The target was the glycine cleavage system H protein from Acholeplasmataceae.

Target sequence: MKKFHKNHLWIKIEGNTAKVGLTSFKLADIGALNFLDLPEEGTRVLKDEGFGSYESTKTTGTFISPVSGVITKVNKDILDNPSSYDMMASEEAILELSDINLDEVNELLTEEEYEAYLENIEH

Starting nanobody, numbered sequentially along its chain: QVQLQESGGGLVQPGGSLRLSCAASGDFSSVKAVGWYRQAPGHQRELVAVKLSKLPASYTESVKGRFTISRDNARKMVYLQMNSLKPEDTAVYYCNARLSYLLGTSADKYNYWGQGTQVTVSS

Co-folded model of the target and the binder:
Amino acid sequence: MKKFHKNHLWIKIEGNTAKVGLTSFKLADIGALNFLDLPEEGTRVLKDEGFGSYESTKTTGTFISPVSGVITKVNKDILDNPSSYDMMASEEAILELSDINLDEVNELLTEEEYEAYLENIEH
Amino acid sequence: QVQLQESGGGLVQPGGSLRLSCAASGDFSSVKAVGWYRQAPGHQRELVAVKLSKLPASYTESVKGRFTISRDNARKMVYLQMNSLKPEDTAVYYCNARLSYLLGTSADKYNYWGQGTQVTVSS
């Protein structure tokens, strides 16, 4: 099951585990990534709180978690080569979570709701 | 529904230029992303260039600085200007239009394709 957050992260949920990445819209909007700073595996993240940061050719920003959980995996290939993570690679996850709060998943946007949100901010 | 028809392919010498055109019919105003893909014999189809909404275009590394995608809403056209052509650019080029702001999703029902146009760069 795939869900979206207004901060432009997608989350793929399977049971109480999940993969998290940036949407193609976000990747197109920020431009080429120079650097990502993500927490160590084992770190607990909280819904709607900052957990990491990025720097791109165009801007800097903070990653906001779509759900609470524990980081079980960080994508080392992306950390080692951030510029490879562009809108064409948007299906790649930046990290994986376990022990996610399933009640928080219900507050996330469906694909249709996220598309409607994007339509509003583009107009 | 959107229907796409490519033109402008052909035979060109290395270092030459071609401009591919893609004529759209139907509801082009609903198209959120336009793109060009290519497929060489024995290779998978690859995304070459994509323009999402009003955001800057993105290009595969091998064509950056040489290719330019553009969109003309009044004429319902998508273009790919290809400069400094190389033999490795030889492929069938496909125009793509998406009703979604999201790339790399499983929402193929929002994807429309042309029939392709052959570009051959002879050495």

All structures and outcomes here are computed predictions, not laboratory measurements.

## Variant 1

With p.Gly104Ser in the binder's CDR3, predicted binding was essentially unchanged. Gly104 had only grazed target Glu91, whereas serine rested against it and hydrogen-bonded to target Lys2. Binder Thr105 also gained a hydrogen bond to target Glu111. Such exposed bonds may do little more than replace bonds to water. The starting sequence remained the working design.

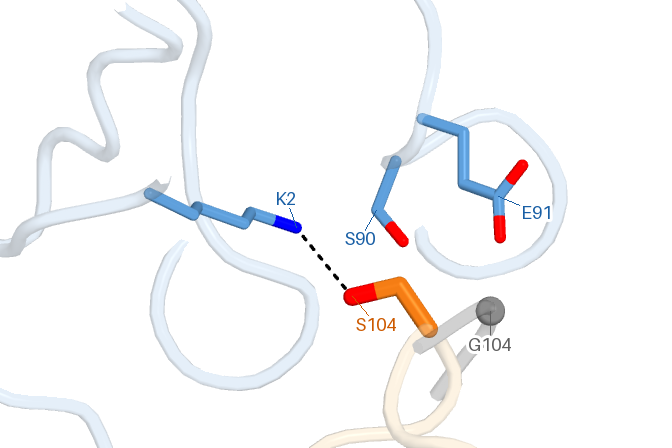
Binder p.Gly104Ser near target Lys2, Ser90 and Glu91, with the old residue in gray, the new one in orange and target residues in blue. Here and below, any dashes link polar atoms that lie close in one sampled model; the discussion ignores those that don't recur across predictions.

## Variant 2

Combining p.Leu55Phe in CDR2 with p.Leu102Lys in CDR3 sent computed binding down sharply. Binder Leu55 had lain against target Phe25, Ala28 and Asp29, and Leu102 against target Phe4, Glu111, Tyr114 and Glu115. The variant could not be placed reliably, leaving its contacts unknown. A charge beside aromatic rings may be costly, but the pair did not separate the two effects. Neither substitution was kept.

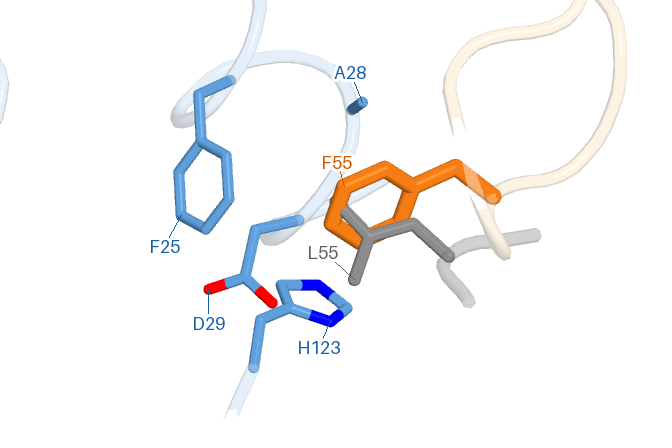
Binder p.Leu55Phe beside target Phe25, Ala28 and Asp29.

## Variant 3

The variant carrying p.Tyr59Arg in CDR2 and p.Tyr101Arg in CDR3 underperformed in silico. Binder Tyr59 had merely brushed target Met88, but Tyr101 had fitted among target Phe25, Glu115, Leu118, Glu119 and Glu122, hydrogen-bonding to Glu119. No dependable binding mode emerged. Losing that ring seemed the likelier cause, despite the acidic neighbours available to arginine. Both changes were dropped.

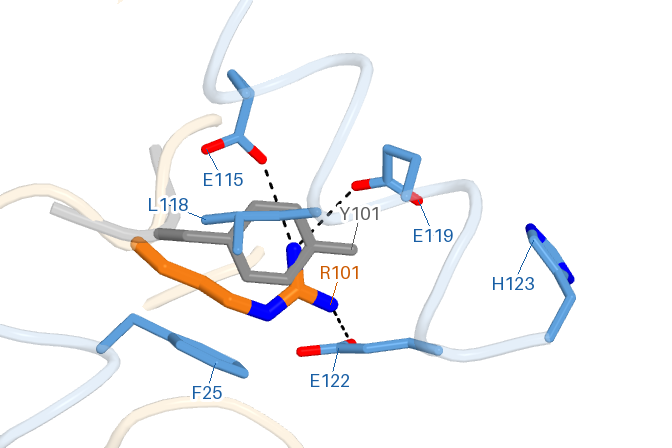
Binder p.Tyr101Arg among target Phe25, Glu115, Leu118, Glu119 and Glu122.

## Variant 4

For p.Leu55Asn in CDR2 with p.Ala107Tyr in CDR3, the predicted effect was negative. Where binder Leu55 had covered target Phe25, Ala28 and Asp29, asparagine only skimmed Phe25 and Asp29. Binder Tyr107 leaned on target Glu111, which alanine had hardly reached. A short polar side chain probably covered the Phe25 patch poorly, although the tyrosine may also have contributed. The working design stayed as it was.

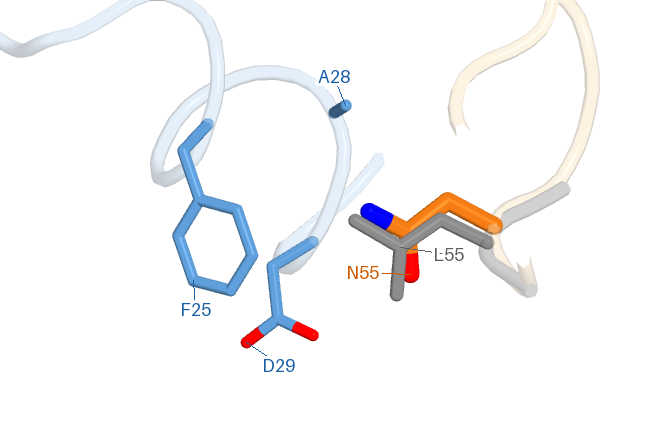
Binder p.Leu55Asn beside target Phe25, Ala28 and Asp29.

## Variant 5

With p.Leu52Pro in CDR2 and p.Thr105Gln in CDR3, the binder was predicted to bind more weakly. Its residue 52 moved from target Phe25 to Met87, and Gln105 settled against target Glu111, which threonine had only approached. Binder Tyr101 lost its contacts with target Glu119 and its backbone hydrogen bond to Glu115. That disturbance may explain the decline, whichever substitution caused it. The pair was set aside.

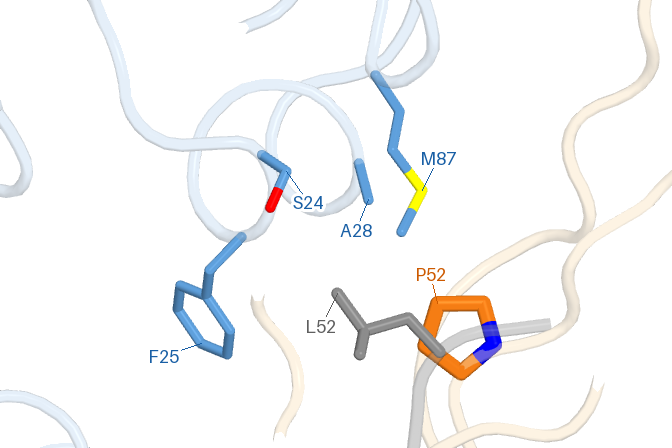
Binder p.Leu52Pro near target Phe25, Ala28 and Met87.

## Variant 6

Two CDR2 substitutions, p.Leu52Gly and p.Lys54Tyr, greatly reduced predicted binding. Binder Leu52 had rested on target Phe25, and Lys54 had hydrogen-bonded to the backbone of target Glu122. The new complex was too uncertain to interpret. Glycine removes a hydrophobic side chain and loosens the backbone, a plausible cause that could not be separated from the tyrosine. Neither was carried forward.

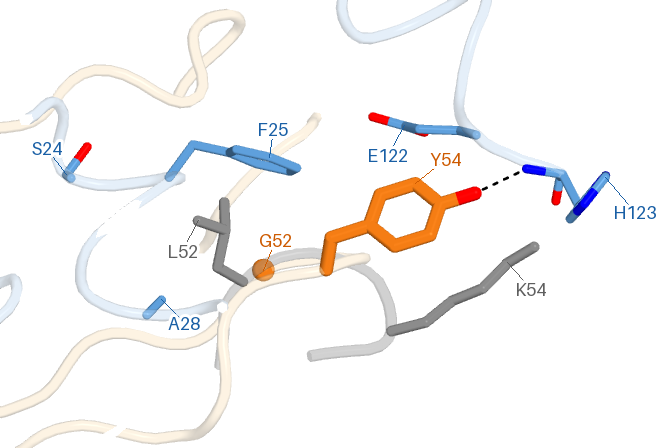
Binder p.Leu52Gly and p.Lys54Tyr near target Phe25, Ala28 and Glu122.

## Variant 7

Pairing p.Val50Trp in CDR2 with p.Leu102Asn in CDR3 had a strongly negative predicted effect. Binder Val50 had touched target Met87, while Leu102 had occupied the site by target Phe4 and Tyr114. No trustworthy arrangement was found for the variant. Tryptophan may have crowded the methionine, asparagine may have been too polar for the aromatic site, or both. The variant was discarded.

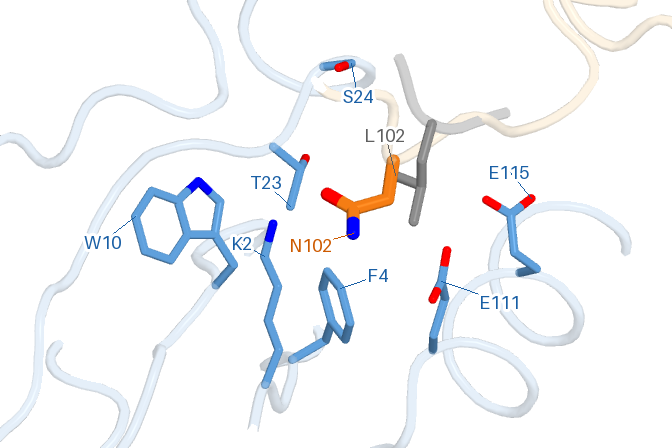
Binder p.Leu102Asn near target Phe4, Ser24, Glu111 and Glu115.

## Variant 8

The CDR3 substitution p.Tyr101Phe left computed binding about level. Binder Phe101 lacked tyrosine's hydrogen bond to target Glu119 and its contact with Phe25, but stayed against Glu115, Leu118, Glu119 and Glu122 and kept the backbone hydrogen bonds to Ser24 and Glu115. Binder Leu52 gained contact with target Met87. The ring appeared to matter more than its hydroxyl. Tyrosine was retained.

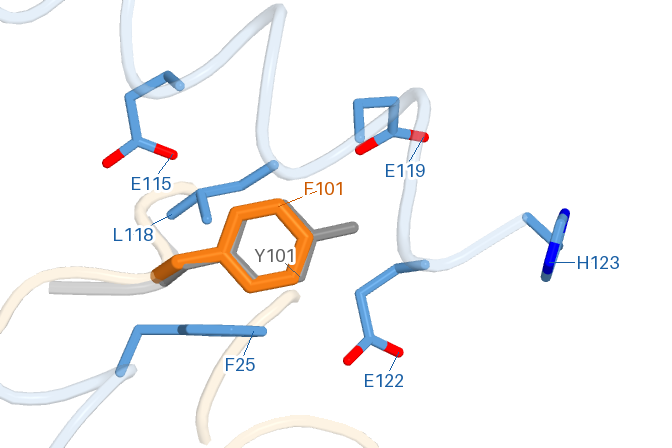
Binder p.Tyr101Phe among target Phe25, Glu115, Leu118, Glu119 and Glu122.

## Variant 9

Together, p.Leu103Ile and p.Thr105Ser in CDR3 made no appreciable difference to predicted binding. Binder Ile103 kept leucine's contact and backbone hydrogen bond with target Ser24, but lost those with Met87 and Ser90. Binder Ser105 formed hydrogen bonds to target Glu111 and, through backbone, Glu91, both only grazed by threonine. Gains and losses may have cancelled, and neither change was adopted.

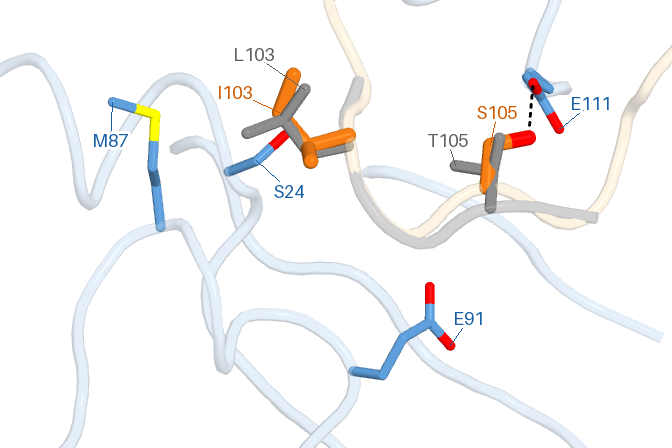
Binder p.Leu103Ile and p.Thr105Ser near target Ser24, Met87, Glu91 and Glu111.

## Variant 10

The variant with p.Leu55Arg in CDR2 and p.Gly104Ser in CDR3 outperformed the working design in silico. Binder Arg55 preserved leucine's contacts with target Phe25, Ala28 and Asp29 and added salt bridges to Asp29 and Glu122. Ser104 again engaged target Lys2 and Glu91, and binder Leu52 reached target Met87.

Since Ser104 alone had been neutral, arginine was the likelier contributor. Its long aliphatic stem can cover a nonpolar patch while its charged tip meets acids at the rim. This variant became the working design.

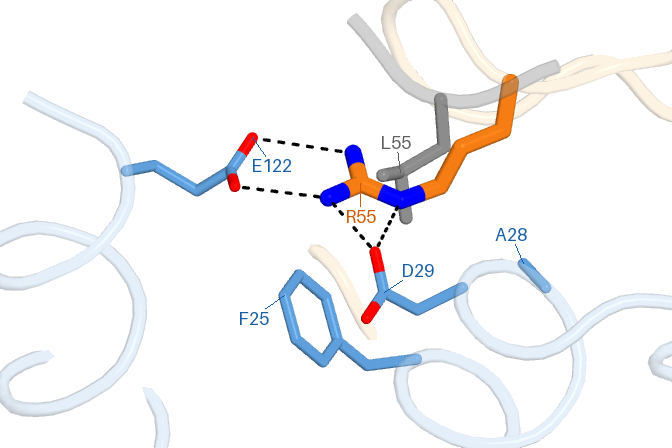
Binder p.Leu55Arg beside target Phe25, Ala28, Asp29 and Glu122.

## Variant 11

Computed binding fell steeply with p.Tyr59Met in CDR2 and p.Leu102Arg in CDR3. Binder Arg102 made a salt bridge to target Glu111 and a backbone hydrogen bond to Ser24, but gave up leucine's contacts with Phe4, Tyr114 and Glu115. Residue 59 traded a faint contact with target Met88 for one with Thr57. The binder shifted, and its Leu52, Ser58 and Tyr101 lost contact with target Met87, Met88 and Glu119, respectively.

Lysine, asparagine and arginine at 102 had all accompanied large predicted losses, suggesting a need for a hydrophobic residue, though none was tested alone. The pair was rejected.

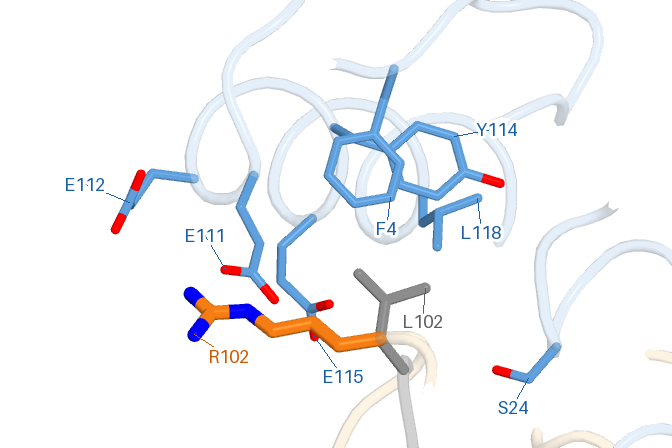
Binder p.Leu102Arg near target Phe4, Glu111, Tyr114 and Glu115.

## Variant 12

After p.Arg55Phe in CDR2, predicted binding was about the same. Binder Phe55 covered target Phe25, Ala28 and Asp29 without arginine's salt bridges. Binder Val50 and Leu102 gained contacts with target Met88 and Thr23, respectively, while Leu52 lost Phe25. Aromatic packing apparently could stand in for the charge pairs. This tolerance also pointed to Lys102 as the likelier problem in variant 2. Arg55 stayed.

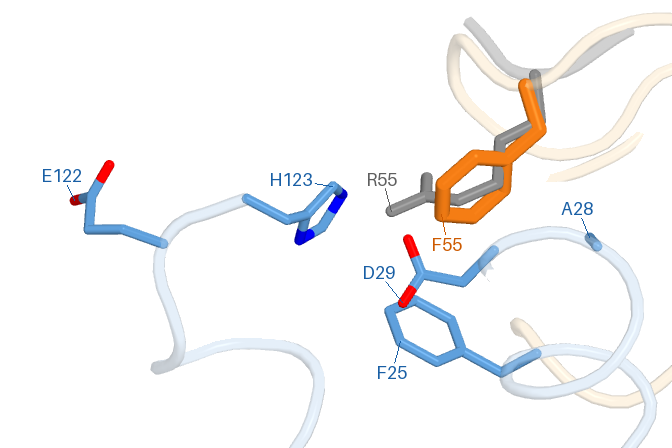
Binder p.Arg55Phe beside target Phe25, Ala28, Asp29 and Glu122.

## Variant 13

Introducing p.Ser53Gly into CDR2 reduced predicted binding. Binder Ser53 had been only marginally in touch with target Glu122, and glycine made no lasting contact. Binder Ser58 gained a hydrogen bond to target Asp86, but Leu52 lost target Met87 and Tyr101 no longer lay against Glu119. With so little direct contact at stake, added loop flexibility was a possible explanation. Serine was kept.

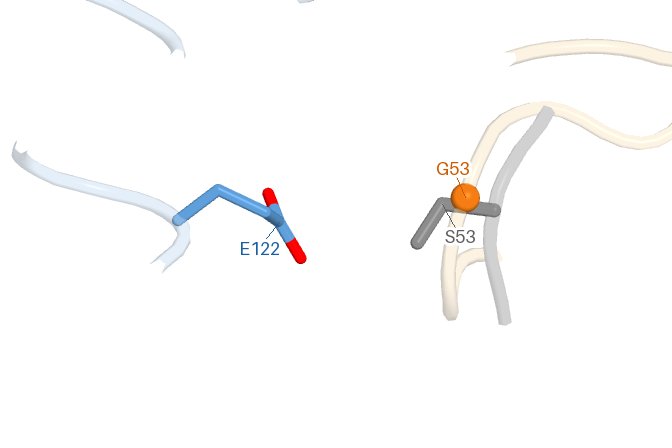
Binder p.Ser53Gly near target Glu122.

## Variant 14

With p.Ser58Thr in CDR2 and p.Thr105Ser in CDR3, the binder was predicted to bind more tightly. Its Thr58 kept serine's contacts with target Met87 and Met88 and extended to Asp86. Ser105 hydrogen-bonded to target Glu111, where threonine had held no stable contact. The extra methyl at 58 may suit the methionine surface, but neither substitution was tested alone. Both entered the working design.

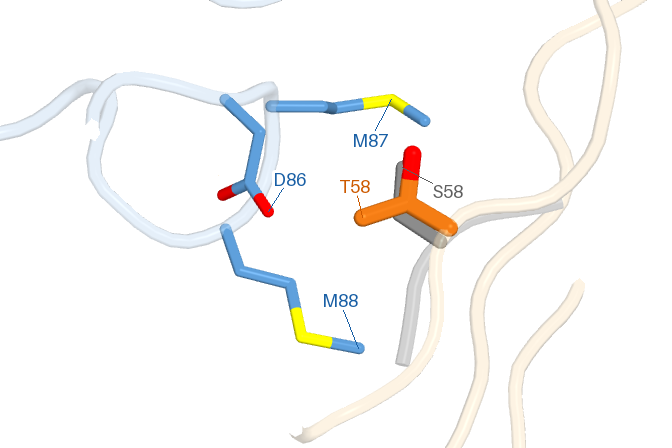
Binder p.Ser58Thr against target Asp86, Met87 and Met88.

## Variant 15

The CDR3 pair p.Ser100His and p.Tyr101His underperformed badly in silico. Binder His100 touched target Glu115 without serine's hydrogen bond. His101 stayed against target Phe25 and Leu118 and hydrogen-bonded to Glu115, but lost tyrosine's links to Ser24, Glu119 and Glu122. Binder Tyr110 gained a hydrogen bond to target Glu112. A smaller, more polar ring may fill the site less well than tyrosine or phenylalanine, though His100 could share responsibility. Neither was retained.

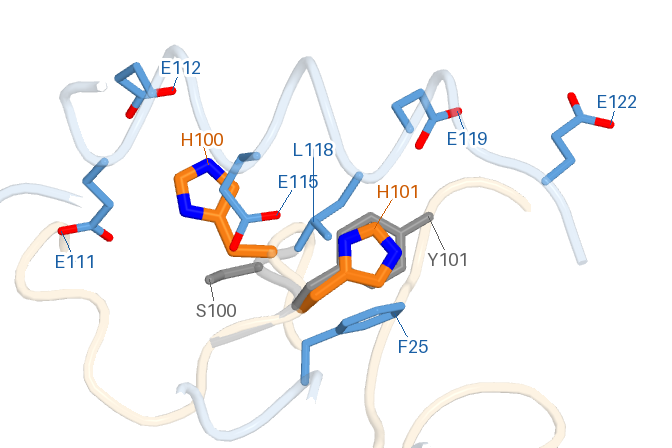
Binder p.Ser100His and p.Tyr101His near target Phe25, Glu115, Leu118, Glu119 and Glu122.

## Variant 16

Computed binding went up with p.Lys54Pro in CDR2. Binder Lys54 no longer had a persistent target contact in the working design, and proline made none either. Binder Leu52 lost contact with target Ala28, and Ser104 with Glu91, so the contacts did not explain the gain. Proline may have stiffened the loop in a useful shape. It joined the working design.

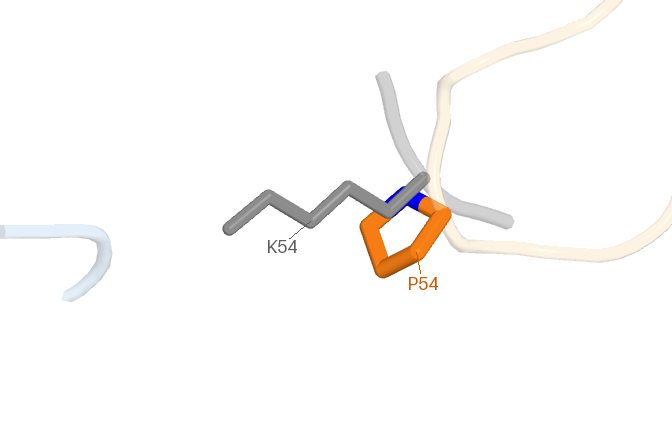
Binder p.Lys54Pro, with no target residue close enough to draw.

## Variant 17

Adding p.Ala57Pro in CDR2 and p.Ser106Thr in CDR3 left predicted binding effectively unchanged. Neither binder position held a consistent contact with the target before or after, which may explain the tolerance. Neither substitution was taken up.

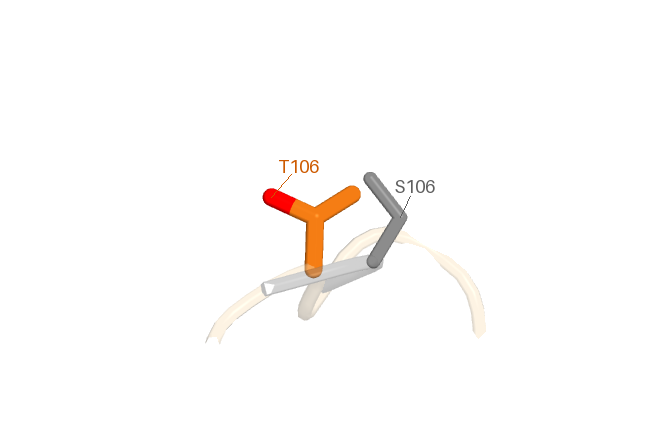
Binder p.Ser106Thr, with no target residue close enough to draw.

## The resulting design

Variant 16 was the best overall, carrying p.Lys54Pro, p.Leu55Arg, p.Ser58Thr, p.Gly104Ser and p.Thr105Ser. It was predicted to bind far more tightly than the starting nanobody, with a confidently modelled interface, although the hydrogen bonds seen earlier for binder Ser104 and Ser105 did not feature in it.

Final sequence: QVQLQESGGGLVQPGGSLRLSCAASGDFSSVKAVGWYRQAPGHQRELVAVKLSPRPATYTESVKGRFTISRDNARKMVYLQMNSLKPEDTAVYYCNARLSYLLSSSADKYNYWGQGTQVTVSS

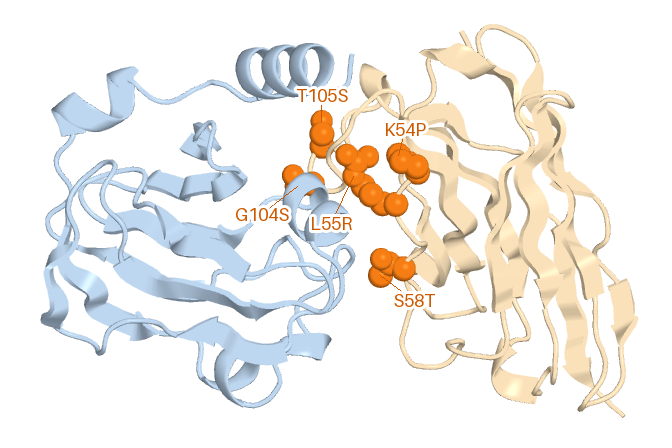
The whole final complex, with the target in pale blue, the binder in pale orange and side chains that differ from the start as orange spheres.

## What the target wants

The predictions favored hydrophobic packing bordered by polar contacts. In the binder's CDR3, that meant tyrosine or phenylalanine at 101 against target Leu118 and its neighbouring glutamates, and leucine at 102 against target Phe4 and Tyr114. Binder Leu103 contacted target Ser24 and Met87, and isoleucine was tolerated there alongside Ser105.

In CDR2, the predictions favored a large side chain with substantial nonpolar surface at 55, either arginine or phenylalanine, over target Phe25, Ala28 and Asp29. Binder Leu52 spanned target Phe25 and Met87, while Val50, Thr58 and framework Leu47 covered the Met87 and Met88 patch. Serine at 53 and proline at 54 were preferred, perhaps for loop shape. At the rim, binder Lys32, Ser100 and Lys109 paired with target Glu119, Glu115 and Glu112, respectively, though neither lysine was varied.

The predictions disfavored glycine at binder position 53 and, on evidence from paired substitutions only, polar or charged residues at 102, arginine or histidine at 101, asparagine at 55, glycine or proline at 52, and tryptophan at 50. On this acidic surface, they favored positive charge where nonpolar contact was preserved, and gave little reward for extra peripheral hydrogen bonds alone.